Substitutions in a nanobody against UPF0738 protein AZI98_06620

The target is the UPF0738 protein AZI98_06620 from Bacillaceae.

Target sequence: MKKRIKVLAVSKTEGKLLLETEHVHDAGNLAAKGQMLVDSDQFSFIYILDNGEDFFYIDLSSDIWPHLKEAKNEELPVYAKVGEKEILLTQFHEELEFLLENIKGNANYGEEMEKMVESVFY

Starting nanobody, numbered sequentially along its chain: EVQLVESGGGLVQPGRSLTLSCAASGFTIEILVMGWYRQAPGKQRELVAAILGGDIYYADSVKGRFTISRDNAKNSIYLQMNSLRPEDTALYYCARLLGLFRSGTAEYWGQGTQVTVSS

Predicted structure:
Amino acid sequence: MKKRIKVLAVSKTEGKLLLETEHVHDAGNLAAKGQMLVDSDQFSFIYILDNGEDFFYIDLSSDIWPHLKEAKNEELPVYAKVGEKEILLTQFHEELEFLLENIKGNANYGEEMEKMVESVFY
Amino acid sequence: EVQLVESGGGLVQPGRSLTLSCAASGFTIEILVMGWYRQAPGKQRELVAAILGGDIYYADSVKGRFTISRDNAKNSIYLQMNSLRPEDTALYYCARLLGLFRSGTAEYWGQGTQVTVSS
């Protein structure tokens, strides 16, 4: 997957969850697309950004999932800091919840992915 | 209304080519994972190819022979199948996927188009 963006740190500040990402070229026009996908091989969720020319993929690896659960429970908006810009990740909780429901009890995502999701989010 | 319509299947001789088409309506495919599944008689449905942006997946059994592509203006995906073999005989389905790799679960799919490779 090209232009995959690693989350380096997660913080809760000023009523939001902030995902601090690695440096990315061409970050100036990035917009949230309100779409998430499952990457069961890497045990992550992927949030899609678009700069008008290319897609960029925020990698929500399993090590940060407890923070995502906390943000959902507290109804916190989730932002990504990419370069100098903080981007609201629209539809974040709705998309994550939809994916979690599709993984639950579904061996097609792989037994290990299913177990990891269940242990953290359920 | 979400709808996926496959076309382009048929009967062909081994070593020949076919192109399958899938037209989507009721949603925009540009930022979605779209793919082709197939199901041979008595077998489970398997993911053959998938596409998201510039990223493409192929099953090992079709690598080098099949090519998936997308036309955002026509809201369609295609499967170019070259060097067809009898074991490629199957009902082929277009699908929208929730996952990127190995065992993504299809959220929607069409009625399928039959490909038969026989002498």

All structures and outcomes here are computed rather than measured, and real binding may differ.

The first step, L52D+S103N, is predicted to be harmful. The binder's Leu52, in CDR2, rests against target strand residues Leu37 and Tyr57, while Ser103, in CDR3, only grazes target Ser40, Asn108 and Tyr109. The variant cannot be placed reliably on the target, so its new contacts are unknown. Putting a charge on a hydrophobic patch is a plausible cost, although the asparagine may contribute.

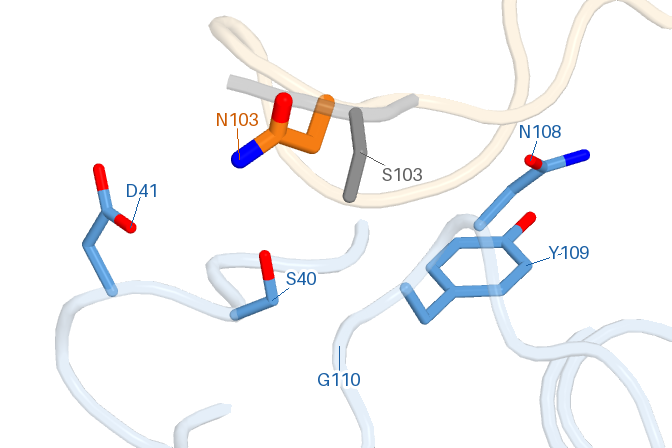
S103N is laid onto the parent's pose near target Ser40, Asn108 and Tyr109, with the old side chain gray, the new one orange and target residues blue. In every panel, a dashed line is a polar contact in that particular model; the discussion ignores those that don't recur across predictions.

I31V+L97A, also made on the starting sequence, gives a predicted loss. Ile31 in the binder's CDR1 lies against target Lys33 and Phe55, and Leu97 in CDR3 just reaches target Leu37. Both substitutions shorten a hydrophobic side chain and may leave these surfaces less well covered, but there is no dependable model of the variant to confirm it.

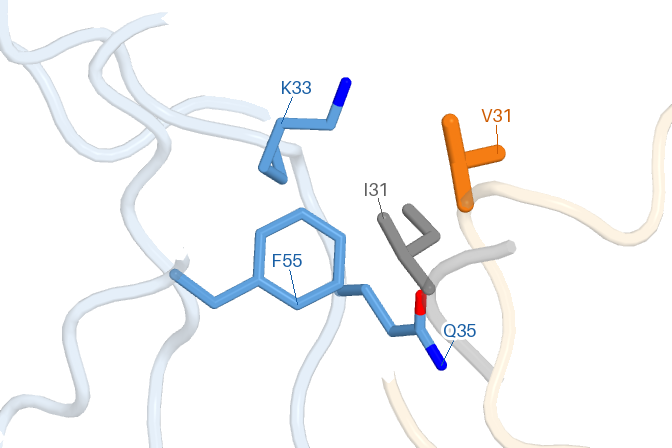
I31V is shown with target Lys33, Gln35 and Phe55.

With I31Y, predicted affinity is much higher. The tyrosine keeps the contacts that isoleucine makes with target Lys33 and Phe55, extends to Gln35, Ile48 and Asp50, and forms a hydrogen bond to Asp50. An aromatic ring tipped with a hydroxyl seems well matched to this mixture of nonpolar surface and carboxylate. Elsewhere, binder Leu100 gains contact with target Ile46, and binder Thr105 with target Asn108. The binder's Glu30 also comes close to the like charge of target Asp50, a possible cost that is evidently outweighed. This variant becomes the parent sequence.

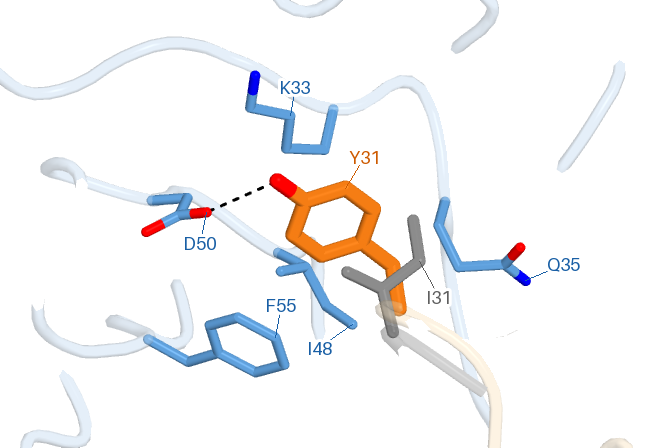
I31Y is shown among target Lys33, Gln35, Ile48, Asp50 and Phe55.

D55S+E107S is expected to hurt badly. In the parent, CDR2 residue Asp55 brushes target Met1, Lys2 and Tyr57, and CDR3 residue Glu107 leans on Phe98 in a target helix. The serines remove both reach and negative charge, and no clear binding arrangement emerges. These modest contacts do not readily explain so large a loss.

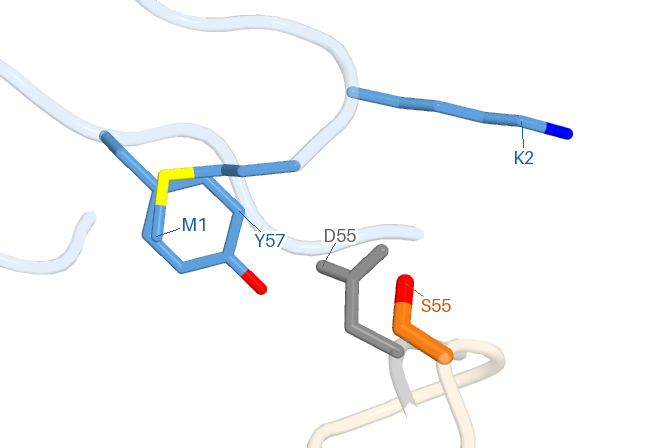
D55S is shown beside target Met1, Lys2 and Tyr57.

The modelled interaction gets much weaker with L100N+T105G, both in CDR3. Binder Leu100 nestles among target Met1, Leu37, Asp39 and Ile46 and makes a backbone hydrogen bond to target Val38, while binder Thr105 meets target Asn108. Asparagine is probably a poor replacement in such largely nonpolar surroundings, and glycine removes a side chain and may loosen the loop. The variant's position on the target is uncertain.

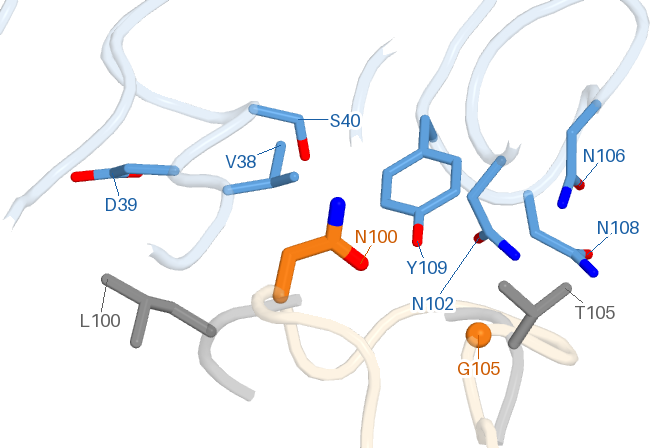
L100N+T105G is laid onto the parent's pose near target Val38, Asp39, Asn108 and Tyr109.

G99V+R102H brings a predicted gain. In CDR3, Gly99 hardly meets target Val38, whereas valine sits against both Val38 and the target's helical Tyr109. At binder position 102, histidine only skims target Asp41, as arginine does in the parent. The added nonpolar contact is the visible difference, but the substitutions arrive together and neither can take the credit alone. Both enter the parent sequence.

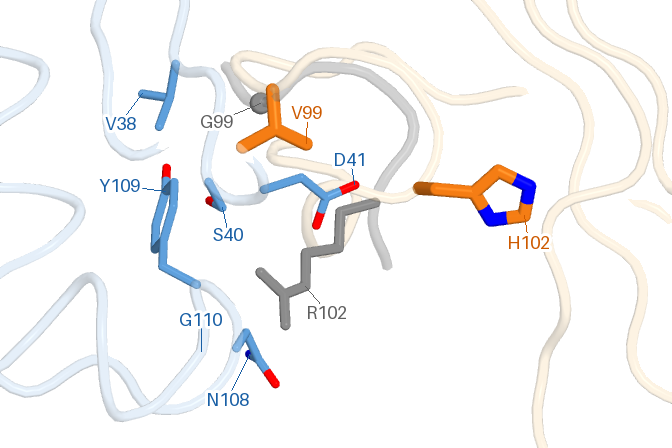
G99V+R102H is shown with target Val38, Asp41 and Tyr109.

The next step, L97V+S103Q, produces a large predicted loss. Binder Leu97 has only marginal contact with target Leu37, as does binder Ser103 with target Ser40, and the variant yields no trustworthy complex. The contacts offer little explanation, though a beta-branched valine or a longer glutamine might disturb the shape of CDR3.

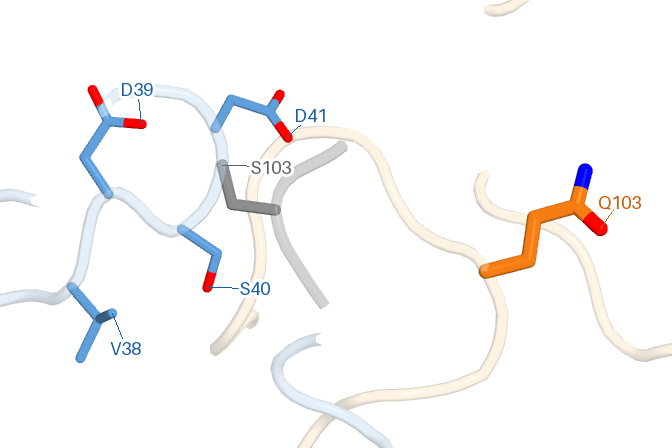
S103Q is laid onto the parent's pose beside target Val38, Asp39, Ser40 and Asp41.

Predicted affinity is far lower for L98W+V99F. The binder's Leu98, in CDR3, has two roles: its backbone hydrogen bonds to that of target Val38, and its side chain fits against the target's helical Phe98, Leu99 and Asn102. Binder Val99 adjoins target Val38 and Tyr109. Two large aromatic residues may overfill this space between strand and helix, which would fit the lack of a convincing bound structure.

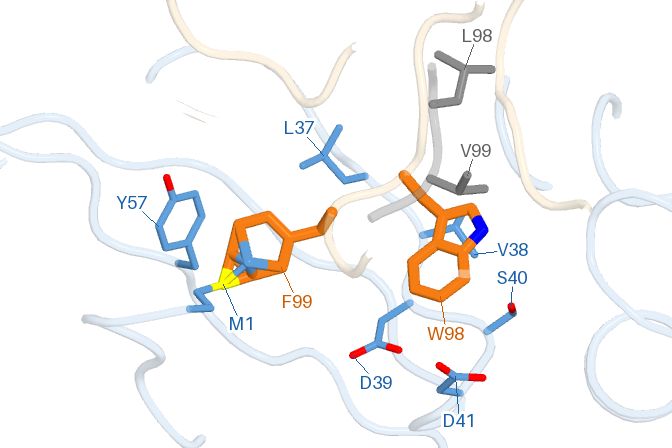
L98W+V99F is shown with target Met1, Leu37, Val38, Asp39 and Tyr57.

V99G+L100G is predicted to be very harmful. It strips away the binder side chains that cover target Val38 and Tyr109 on one hand and target Met1, Leu37, Asp39 and Ile46 on the other. Glycine could in principle keep the backbone hydrogen bond to Val38, but the variant has no reliable placement. Lost hydrophobic contact and a more flexible CDR3 are both likely causes.

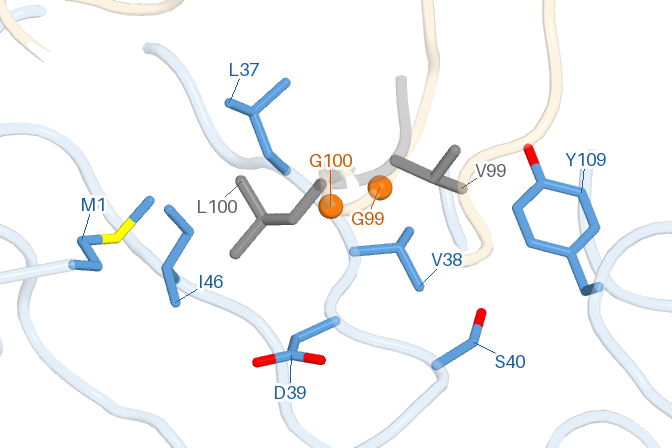
V99G+L100G is laid onto the parent's pose among target Met1, Leu37, Val38, Ile46 and Tyr109.

L32Q, in CDR1, is expected to hurt. The leucine lies against target Gln35, and the glutamine makes a hydrogen bond to that residue instead. At the same time, binder Leu52 and Leu100 both lose contact with target Leu37. The new bond apparently fails to repay the lost packing, perhaps because both amides can already bond well to water.

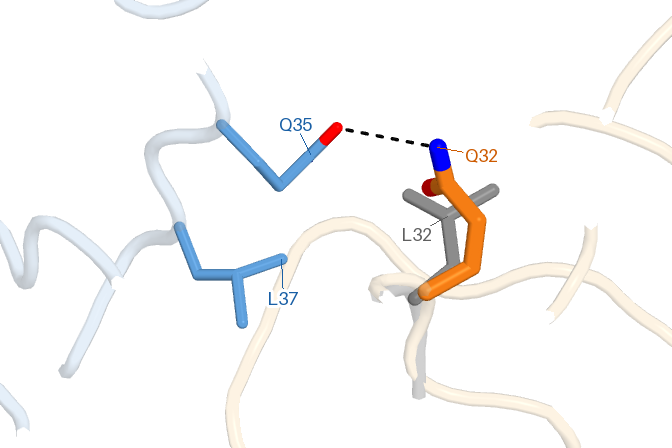
L32Q is shown next to target Gln35 and Leu37.

With Y31H+S103K, the modelled interaction gets far weaker. Histidine is shorter than tyrosine and may be unable to cover target Ile48 and Phe55 while also reaching Asp50. Lysine puts a long, charged chain where the binder's small Ser103 sits by target Ser40. Either could be responsible, and the variant's geometry is too uncertain to distinguish them.

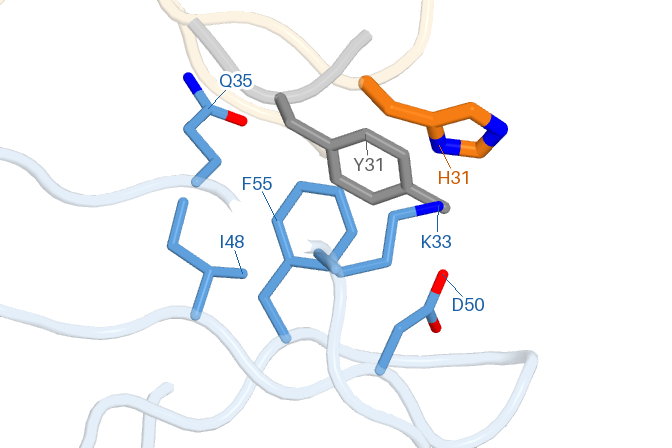
Y31H is shown among target Lys33, Gln35, Ile48, Asp50 and Phe55.

E107L is predicted to be harmless, with no clear gain. In the current parent, binder Glu107 has no consistent partner on the target. Leucine settles against target Phe98, a natural hydrophobic pairing, but binder Leu100 loses its contact with target Leu37, and the two effects may cancel. The parent sequence stays as it is.

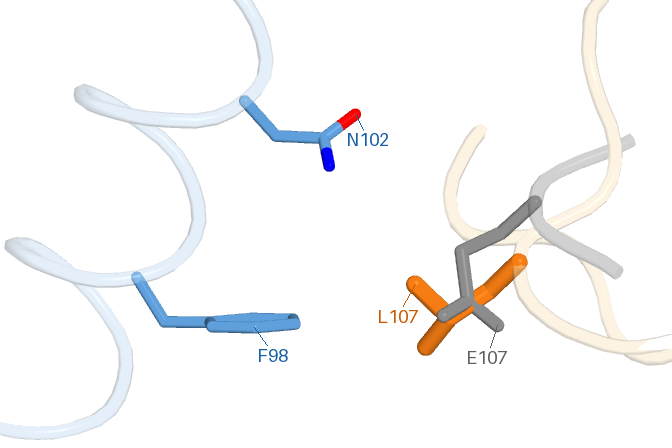
E107L is shown beside target Phe98 and Asn102.

H102K leaves predicted affinity about the same. Histidine and lysine each make only glancing contact with Asp41 in a target loop, so a full positive charge near this carboxylate seems to add little. The parent sequence keeps His102.

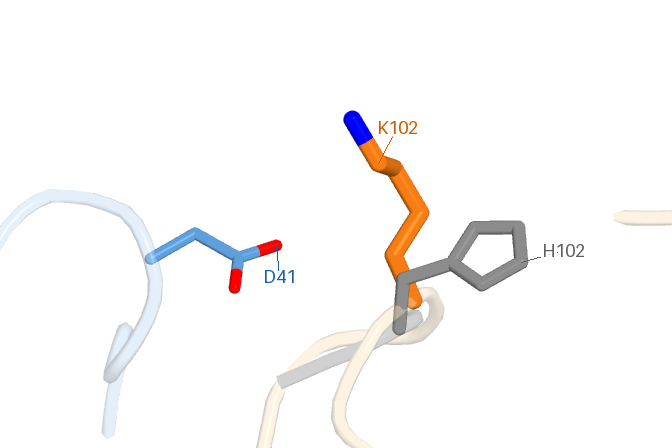
H102K is shown with target Asp41.

A large predicted loss follows from D55G+S103K. In this parent, binder Asp55 hydrogen bonds to target Tyr57, and glycine has no side chain to offer in its place. Lysine again replaces the serine near target Ser40, and again no well-defined complex results. That recurrence casts suspicion on bulk at binder position 103, although each case includes a second substitution that could account for the loss.

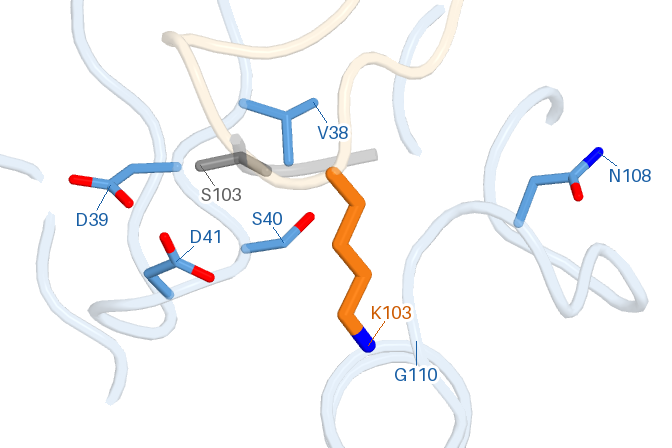
S103K is laid onto the parent's pose near target Val38, Asp39, Ser40 and Asp41.

V99G+E107L is predicted to be helpful. Binder Leu107 gains contact with target Phe98, while the return to glycine gives up valine's packing against target Val38 and Tyr109. Since E107L alone makes little difference, glycine appears preferable at position 99, at least alongside Leu107. In the new model, binder Ser103 lies closely along target Asp39, Ser40 and Asp41 and hydrogen bonds to Val38 and Ser40, and binder His102 hydrogen bonds to Asp41. Glycine may let CDR3 settle against this target loop. Both substitutions pass into the parent sequence.

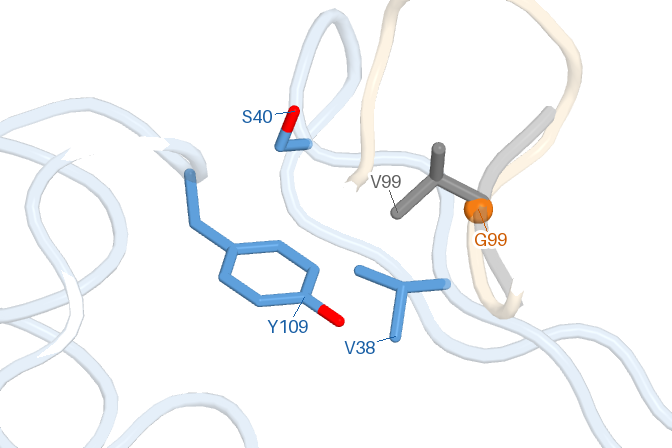
V99G is shown with target Val38, Ser40 and Tyr109.

L98P+L107A is expected to hurt severely. Proline lacks an amide hydrogen and restricts the backbone, so it could disrupt the pairing of binder residue 98 with target Val38 as well as the fit against target Phe98, Leu99 and Asn102. Alanine at binder position 107 probably falls short of Phe98. The variant cannot be positioned with confidence.

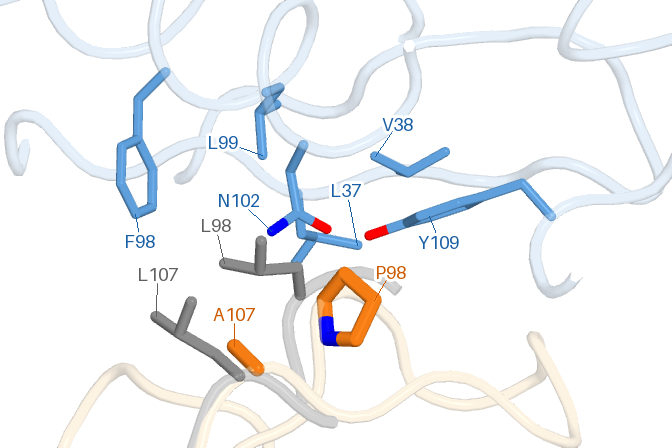
L98P+L107A is laid onto the parent's pose near target Val38, Phe98, Leu99 and Asn102.

For L98N+S103I, predicted affinity is much lower. The asparagine keeps the backbone bond to target Val38 and the contact with Leu99, and adds a hydrogen bond to Tyr109, but it no longer lies against target Phe98 or Asn102. The isoleucine loses the serine's whole network with target Val38 through Asp41 and merely grazes Asn108. The pair seems to put a polar group where packing is needed and nonpolar bulk where a hydroxyl is needed.

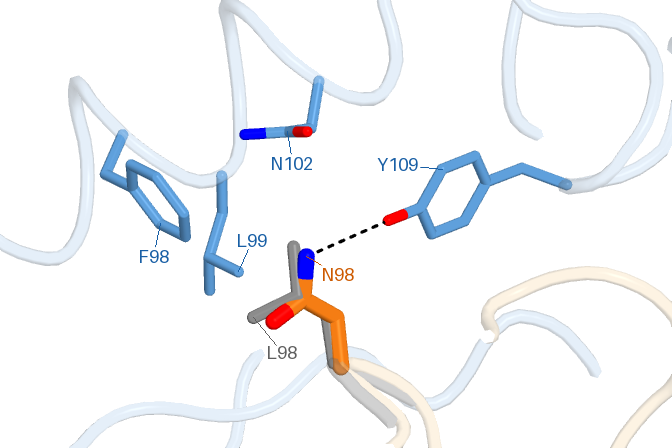
L98N is shown among target Phe98, Leu99, Asn102 and Tyr109.

L98A+L100V makes the modelled interaction much weaker. Both binder positions keep their backbone hydrogen bonds to target Val38, and valine still meets target Met1 and Asp39. Alanine, however, loses the contacts with target Phe98, Leu99 and Asn102. This points to position 98 without isolating it, and suggests that backbone pairing needs the support of side-chain packing.

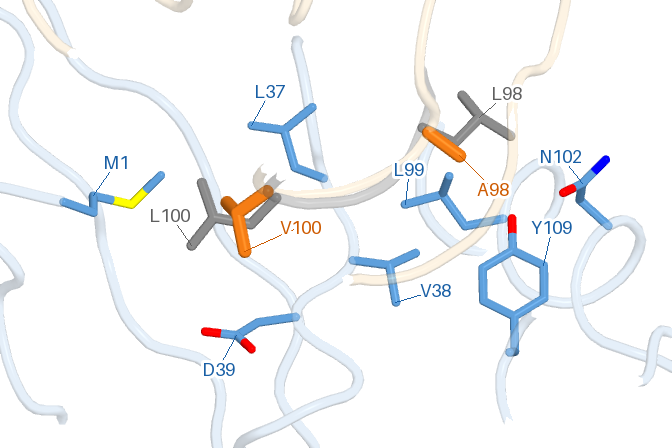
L98A+L100V is shown with target Met1, Val38, Asp39, Leu99 and Asn102.

The best design overall is the parent sequence produced by V99G+E107L. It differs from the start by I31Y+R102H+E107L, and its predicted affinity is far higher.

Final sequence: EVQLVESGGGLVQPGRSLTLSCAASGFTIEYLVMGWYRQAPGKQRELVAAILGGDIYYADSVKGRFTISRDNAKNSIYLQMNSLRPEDTALYYCARLLGLFHSGTALYWGQGTQVTVSS

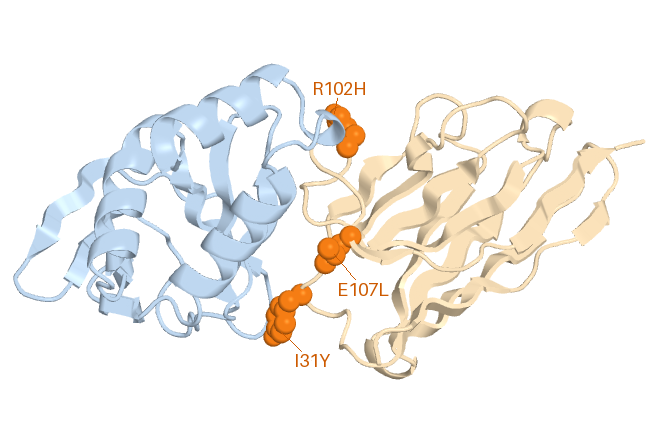
The whole final complex is shown with the target pale blue, the binder pale orange and the side chains that differ from the start as orange spheres.

The predictions favor a binder that covers the target's strands with CDR1 and CDR2 and pairs its CDR3 backbone with target Val38. The clearest single preference is tyrosine at binder position 31, spanning target Lys33, Ile48 and Phe55 and bonding to Asp50. Binder Leu32, Val33 and Leu52 supply nonpolar contact on the same face, and Asp55 offers a hydrogen bond to target Tyr57. In CDR3, the favored pattern is leucine at 98 against the target helix, leucine at 100 against target Met1 and Asp39, and a small, hydrogen-bonding serine at 103. Glycine at 99 does well together with leucine at 107, and histidine and lysine fare alike at 102 where they are compared.

The predictions disfavor variants that shrink the binder's Leu98 or Leu100, make the interface leucines polar, put proline at 98 or large aromatics at both 98 and 99, remove Asp55 or enlarge Ser103. Most of these warnings rest on paired substitutions, so they apply more firmly to the combinations than to any one residue.